# Fitting a Nanobody to Acylphosphatase

An arginine on a loop of acylphosphatase from Gordonia sp. offers a binder a positive charge to pair with, a long side chain to lean on and a backbone open to hydrogen bonds. The starting nanobody uses all three.

Target sequence: MSATQQRLTAWVHGHVQGVGFRWWTRSRALELGLVGYAANQADGRVLVVAEGPRADLDQLVDWLRNGNTPGQVTLVVDDFSVARRDLQGFHER

Starting nanobody: QVQLQESGGGLVQAGGSLRLSCAASGSGLRINYADWDRQAPGKQRELVATIDSSGDTEYADSVKGRFTISRDNAKNTVYLQMNSLKPEDTAVYYCNARIRYGGEILGNYWGQGTQVTVSS

Modelled complex:
């Protein structure tokens, strides 16, 4: 059975904190109709969690890797899993 | 306040039928996608059926040919028609819906669930 929605968990490495990265990630995610959050991590990464149709999640991952993001993204490690379907909005954390 | 209300559950003999409803309440809210899940005692919640904004559907193998998901956009309601019920269909059935307001996605919401019990 193919689910309508999936869950993206993406670990974003680079110079990505303190540069507006979470704000622009939220803006891009909302444009794509995704829900979730972008959260600074103590080790300097940003964790991006998003839920929605796989095609829209793929566009977000492409933007994280190849888009005109603030700062400098050096690596994105992404994983797809079953959506929990309990998220509202898209938030900076 | 977004609320989803399931109804239509109950006790039915094996081979019988039930129709579940899931209604979204709130002025201006629309269902984008919706799912029915079920959870039997001691088991993980499993996805049973999905319907997208175009009306395209998918089903778990265990219910194909017996269950039908449908929607009535005018009533902001999603249905699950359950035919040829078996004791293994006994579970709490939950709806989940991705809700929008105008052009804005609000998020996903769960109902509180409705019990379906199928006796042999």

All structures and binding effects here are computed, and would need confirming by experiment. Numbering is sequential along each chain rather than by an antibody scheme, and residues belong to the nanobody unless marked as the target's.

The arginine, target R85, forms salt bridges with the nanobody's D35 and D37, while N96 and W110 hydrogen-bond to its backbone. CDR3 follows the same loop, and Y33, L47, T50 and E58 meet the target's N-terminal segment. Each design modifies the template, the best sequence so far.

## The arginine loop and its neighbors

The first design combines D35->L, Y59->E, R98->M and Y109->K, and predicted affinity falls sharply. Leucine cannot keep the salt bridge to target R85, nor can methionine replace arginine's hydrogen bonds to target Q5 and the backbone of target G33 and E51. No reliable bound structure emerges, so these explanations are inferences.

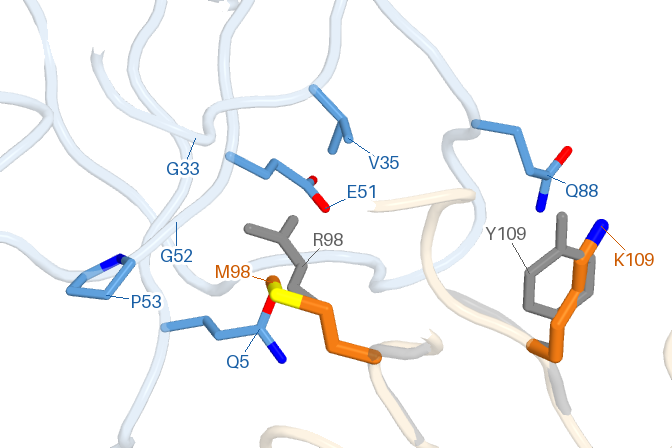
R98->M and Y109->K overlaid on the template's pose, with old side chains gray, new ones orange and target residues, including Q5, E51 and Q88, blue. These views use one predicted model apiece and draw its polar contacts as dashes; the text counts only contacts that most of the models share.

With N96->D, N108->H and Y109->F, predicted binding is much weaker. Both asparagines lie against target R85 in the template. Aspartate lacks the amide that donates a hydrogen bond to that residue's backbone, a plausible cost, though the new contacts are uncertain.

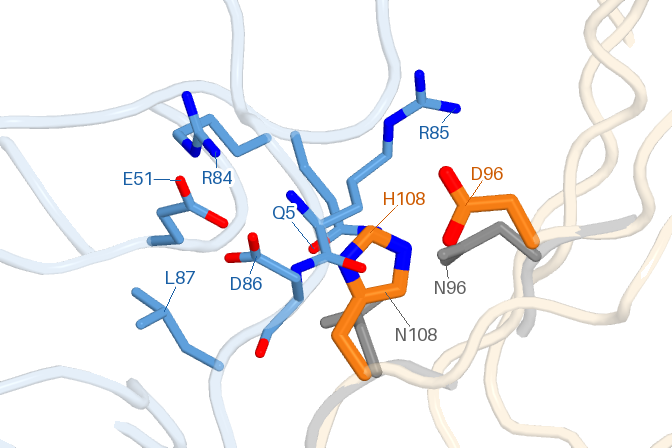
N108->H and N96->D on the template's pose, near target R85 and L87.

D35->Q, D52->R and L106->Q together lower predicted affinity greatly. The binder cannot be placed with confidence. Removing an acidic partner of target R85 may contribute, as may adding a long, positive side chain where D52 grazes target T4.

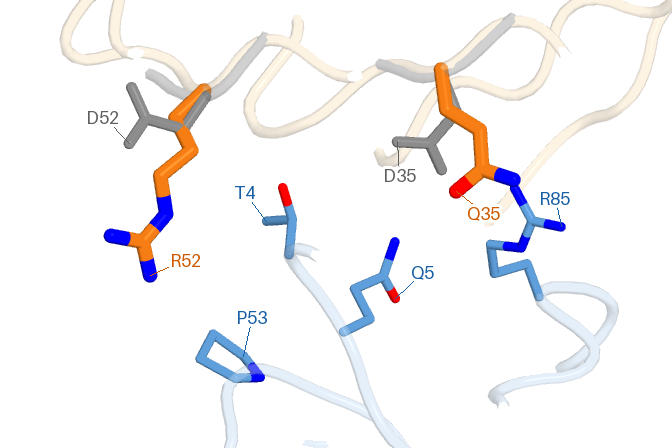
D35->Q and D52->R on the template's pose, near target T4 and R85.

Predicted binding is far weaker with R98->K, L106->I, N108->A and Y109->F. Lysine keeps arginine's charge but not its spread of hydrogen-bond donors, and alanine offers target R85 less surface. Without a dependable complex, neither can be singled out.

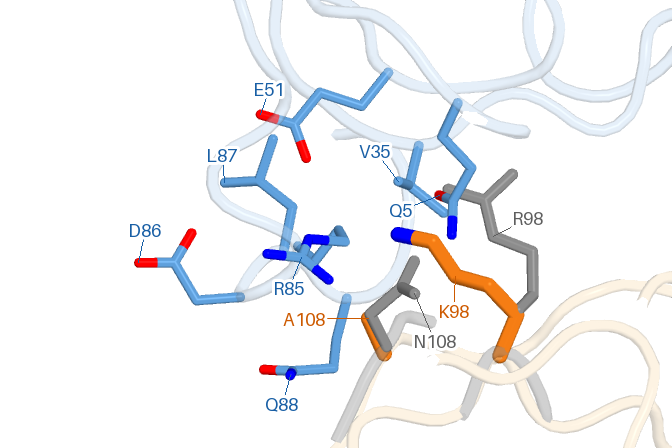
R98->K and N108->A on the template's pose, near target Q5, E51 and R85.

## Around target Q5 and G33

Y33->V alone makes predicted affinity fall steeply. The tyrosine in CDR1 rests against target T4, Q5 and P53. The new arrangement is unresolved, but valine is probably too short to span that surface.

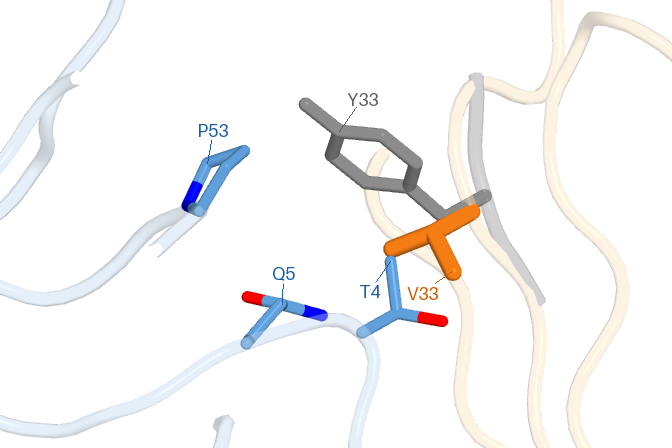
Y33->V on the template's pose, beside target T4, Q5 and P53.

The single change N108->Y gives much weaker predicted binding. This CDR3 asparagine leans on target R85 while its backbone bonds to target L87 and Q88. A bulky ring may disrupt that close fit, although no trustworthy structure confirms it.

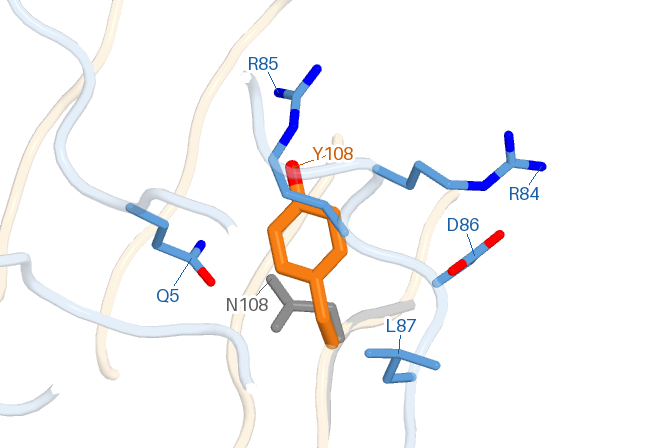
N108->Y on the template's pose, beside target Q5, R85 and L87.

Combining R98->L, G103->D, I105->V and N108->F brings a large fall in predicted affinity. The binding geometry is uncertain. Another ring at 108 is a reasonable suspect, but leucine also forfeits the side-chain hydrogen bonds of R98, and the four effects cannot be separated.

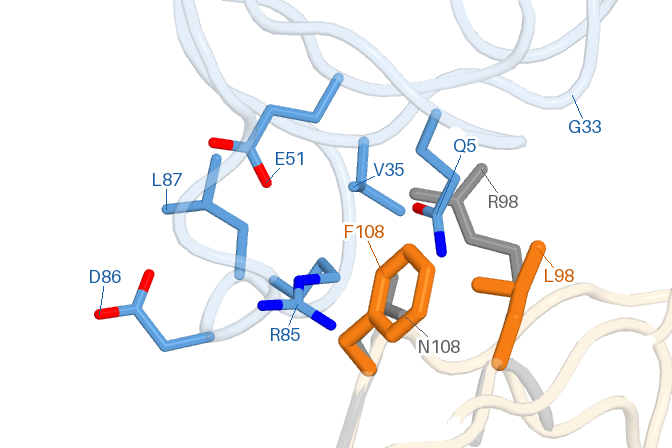
N108->F and R98->L on the template's pose, near target V35, E51 and R85.

With Y33->N, D35->Q and T50->D, predicted binding is weaker. N33 only brushes target Q5, Q35 holds target R85 by a hydrogen bond instead of a salt bridge, and D50 gives up threonine's contact with target M1. L47 also loses target A3. New contacts, including a bond from N108 to target Q5, apparently fail to compensate.

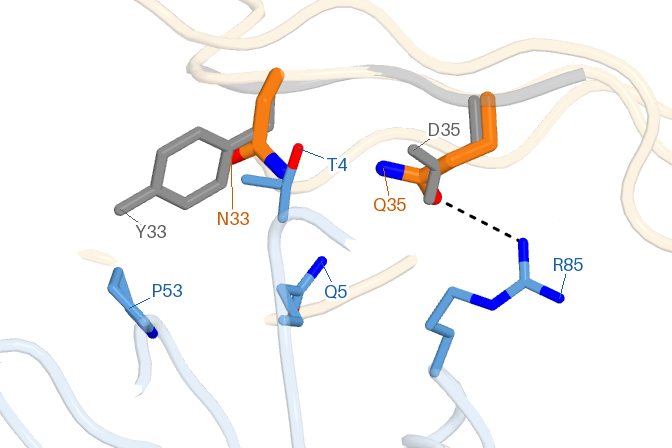
Y33->N and D35->Q with target T4, Q5, P53 and R85.

I105->V by itself raises predicted affinity, and this design becomes the template. Both side chains sit against target G33, so the contacts do not explain the gain. Valine, one carbon smaller, may fit more comfortably against the glycine's backbone.

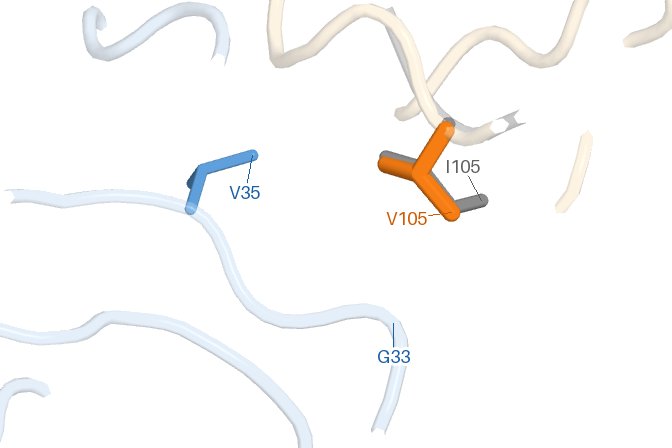
I105->V with target G33 and V35.

After G28->F, predicted affinity falls. Neither residue makes lasting contact with the target, so the cost may be indirect, perhaps through CDR1 losing glycine's flexibility.

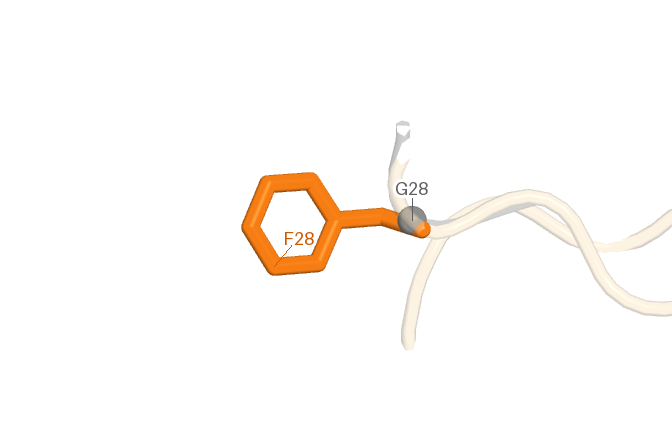
G28->F, with no target residue near enough to draw.

## CDR3 and the target's N-terminal segment

The design carrying R98->T, G107->E, N108->D and Y109->G has far weaker predicted binding. It removes the ring that meets target Q88, adds two acids along that loop and shortens the side chain reaching target E51. Any of these could matter, and the model settles on no clear complex.

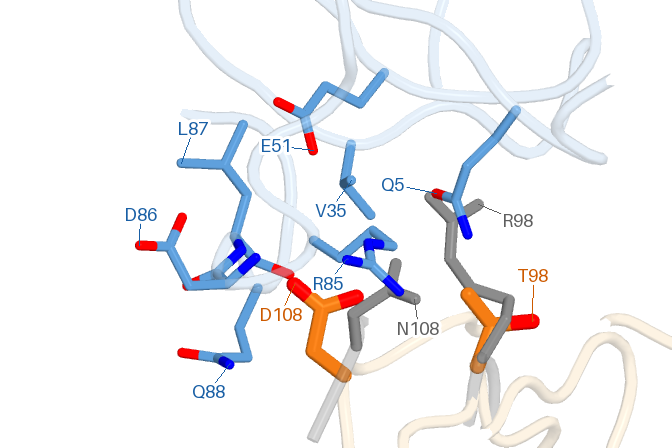
N108->D and R98->T on the template's pose, near target E51, R85 and Q88.

With N32->K, D56->E, E58->D and R98->F, predicted binding is stronger, and all four enter the template. F98 gives up arginine's hydrogen bonds but stays against target V35, a suitable hydrophobic partner, while N108 gains a bond to target Q5. In CDR2, where E58 only skims target M1 and S2 in the preceding template, the shorter D58 rests on the methionine and bonds to the serine's backbone. Positions 32 and 56 make no stable contact, so 58 and 98 are the likelier contributors, though neither is tested alone.

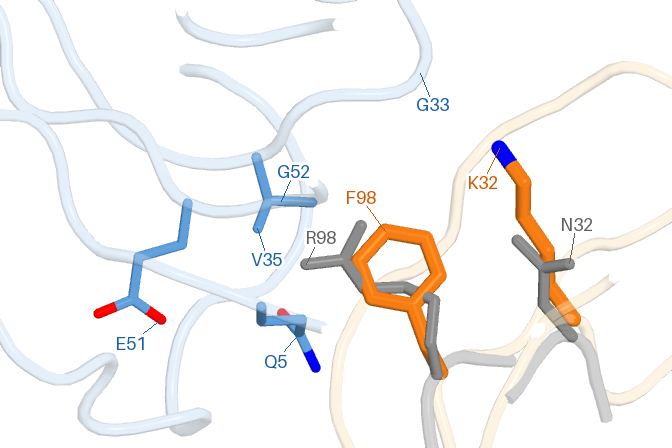
R98->F and N32->K with target Q5, G33, V35 and E51.

Predicted affinity drops heavily with Y33->N, D58->L, N96->D and L106->A. The changes remove the ring against target P53 and the groups that bond to the backbone of target S2 and R85. These are likely costs, though the new interface cannot be modelled reliably.

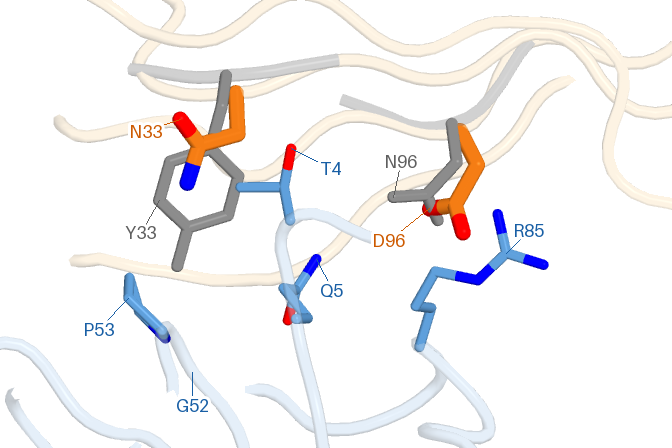
Y33->N and N96->D on the template's pose, near target T4, P53 and R85.

## The margins of CDR2 and CDR3

D52->T leaves predicted affinity essentially unchanged, and the template keeps D52. Either side chain only grazes target T4, which suggests that the charge matters little here.

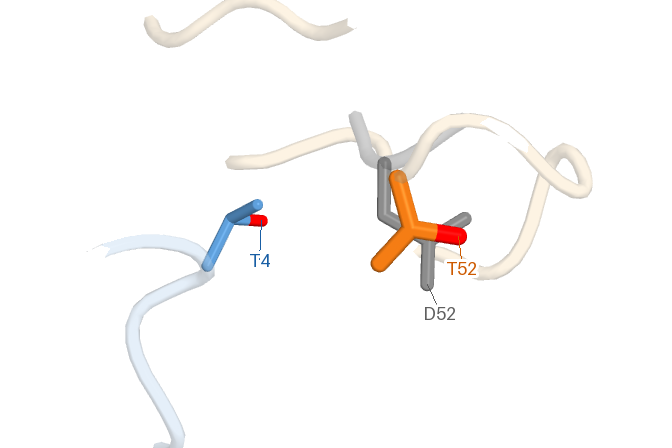
D52->T beside target T4.

D52->P, D58->L, V105->I and L106->G make predicted binding much weaker. L58 still touches target M1 but loses the bond to target S2, T50 loses target M1, and I105 has no lasting hold on target G33. G106 keeps the backbone bond to target G89, which needs no side chain. The damage may therefore be spread over several positions.

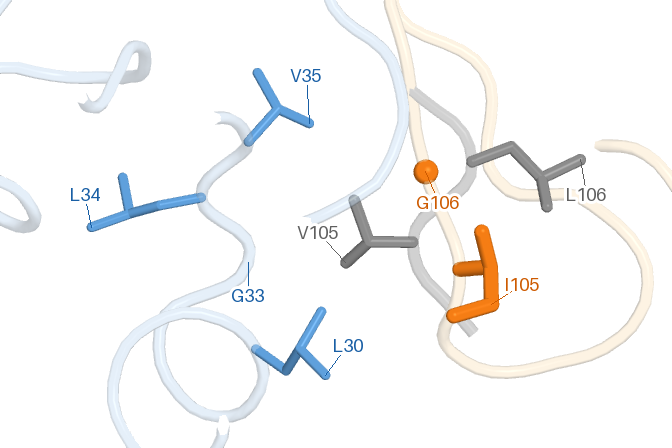
L106->G and V105->I with target L30, G33, L34 and V35.

With G107->V alone, predicted affinity falls sharply. The glycine lies just within reach of target V35, L87 and Q88. No convincing bound arrangement remains, perhaps because valine crowds this space or cannot adopt glycine's backbone shape.

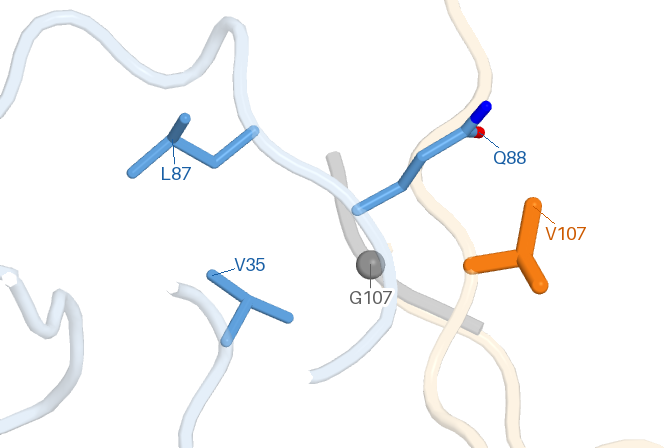
G107->V on the template's pose, among target V35, L87 and Q88.

When L29->I, D52->T and Y101->R are combined, predicted affinity rises, and all three are kept. The contacts offer no explanation: positions 29 and 101 stay off the interface, and 52 still only brushes target T4. Since D52->T alone is neutral, an indirect effect involving the other changes is plausible.

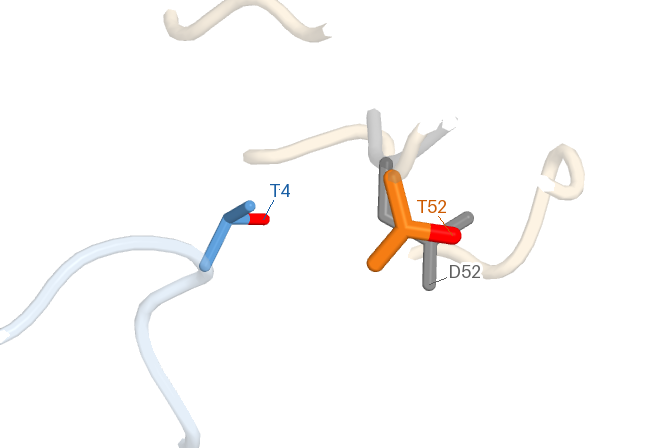
D52->T beside target T4.

## The whole interface

This last design is the best overall, with far stronger predicted binding than the start. It carries L29->I, N32->K, D52->T, D56->E, E58->D, R98->F, Y101->R and I105->V.

Final sequence: QVQLQESGGGLVQAGGSLRLSCAASGSGIRIKYADWDRQAPGKQRELVATITSSGETDYADSVKGRFTISRDNAKNTVYLQMNSLKPEDTAVYYCNAFIRRGGEVLGNYWGQGTQVTVSS

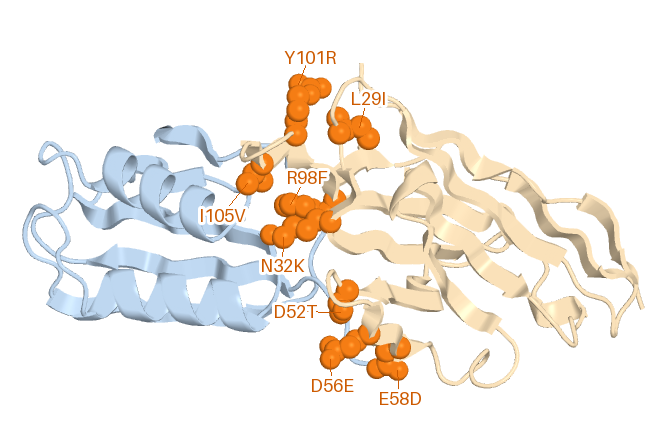
The final complex, with the target pale blue, the binder pale orange and side chains that differ from the start as orange spheres.

The predictions favor a binder that surrounds target R85 with acids at 35 and 37 and hydrogen-bond donors at 96 and 110. Beside them, the backbone at 106 and 108 pairs with target G89 and L87, with glycine at 107, a compact asparagine at 108 and Y109 against target Q88. The target's N-terminal segment is best served by a broad aromatic side chain at 33, supported by L47, T50 and a short acid at 58. Valine at 105 suits target G33, and phenylalanine at 98 appears to suit target V35, though it is seen only alongside other changes.

The clearest things to avoid, each predicted to weaken binding on its own, are valine at 33 or 107, tyrosine at 108 and phenylalanine at 28. Designs that neutralize D35 or put an acid at 96 also fare poorly, but that evidence comes only from combined changes.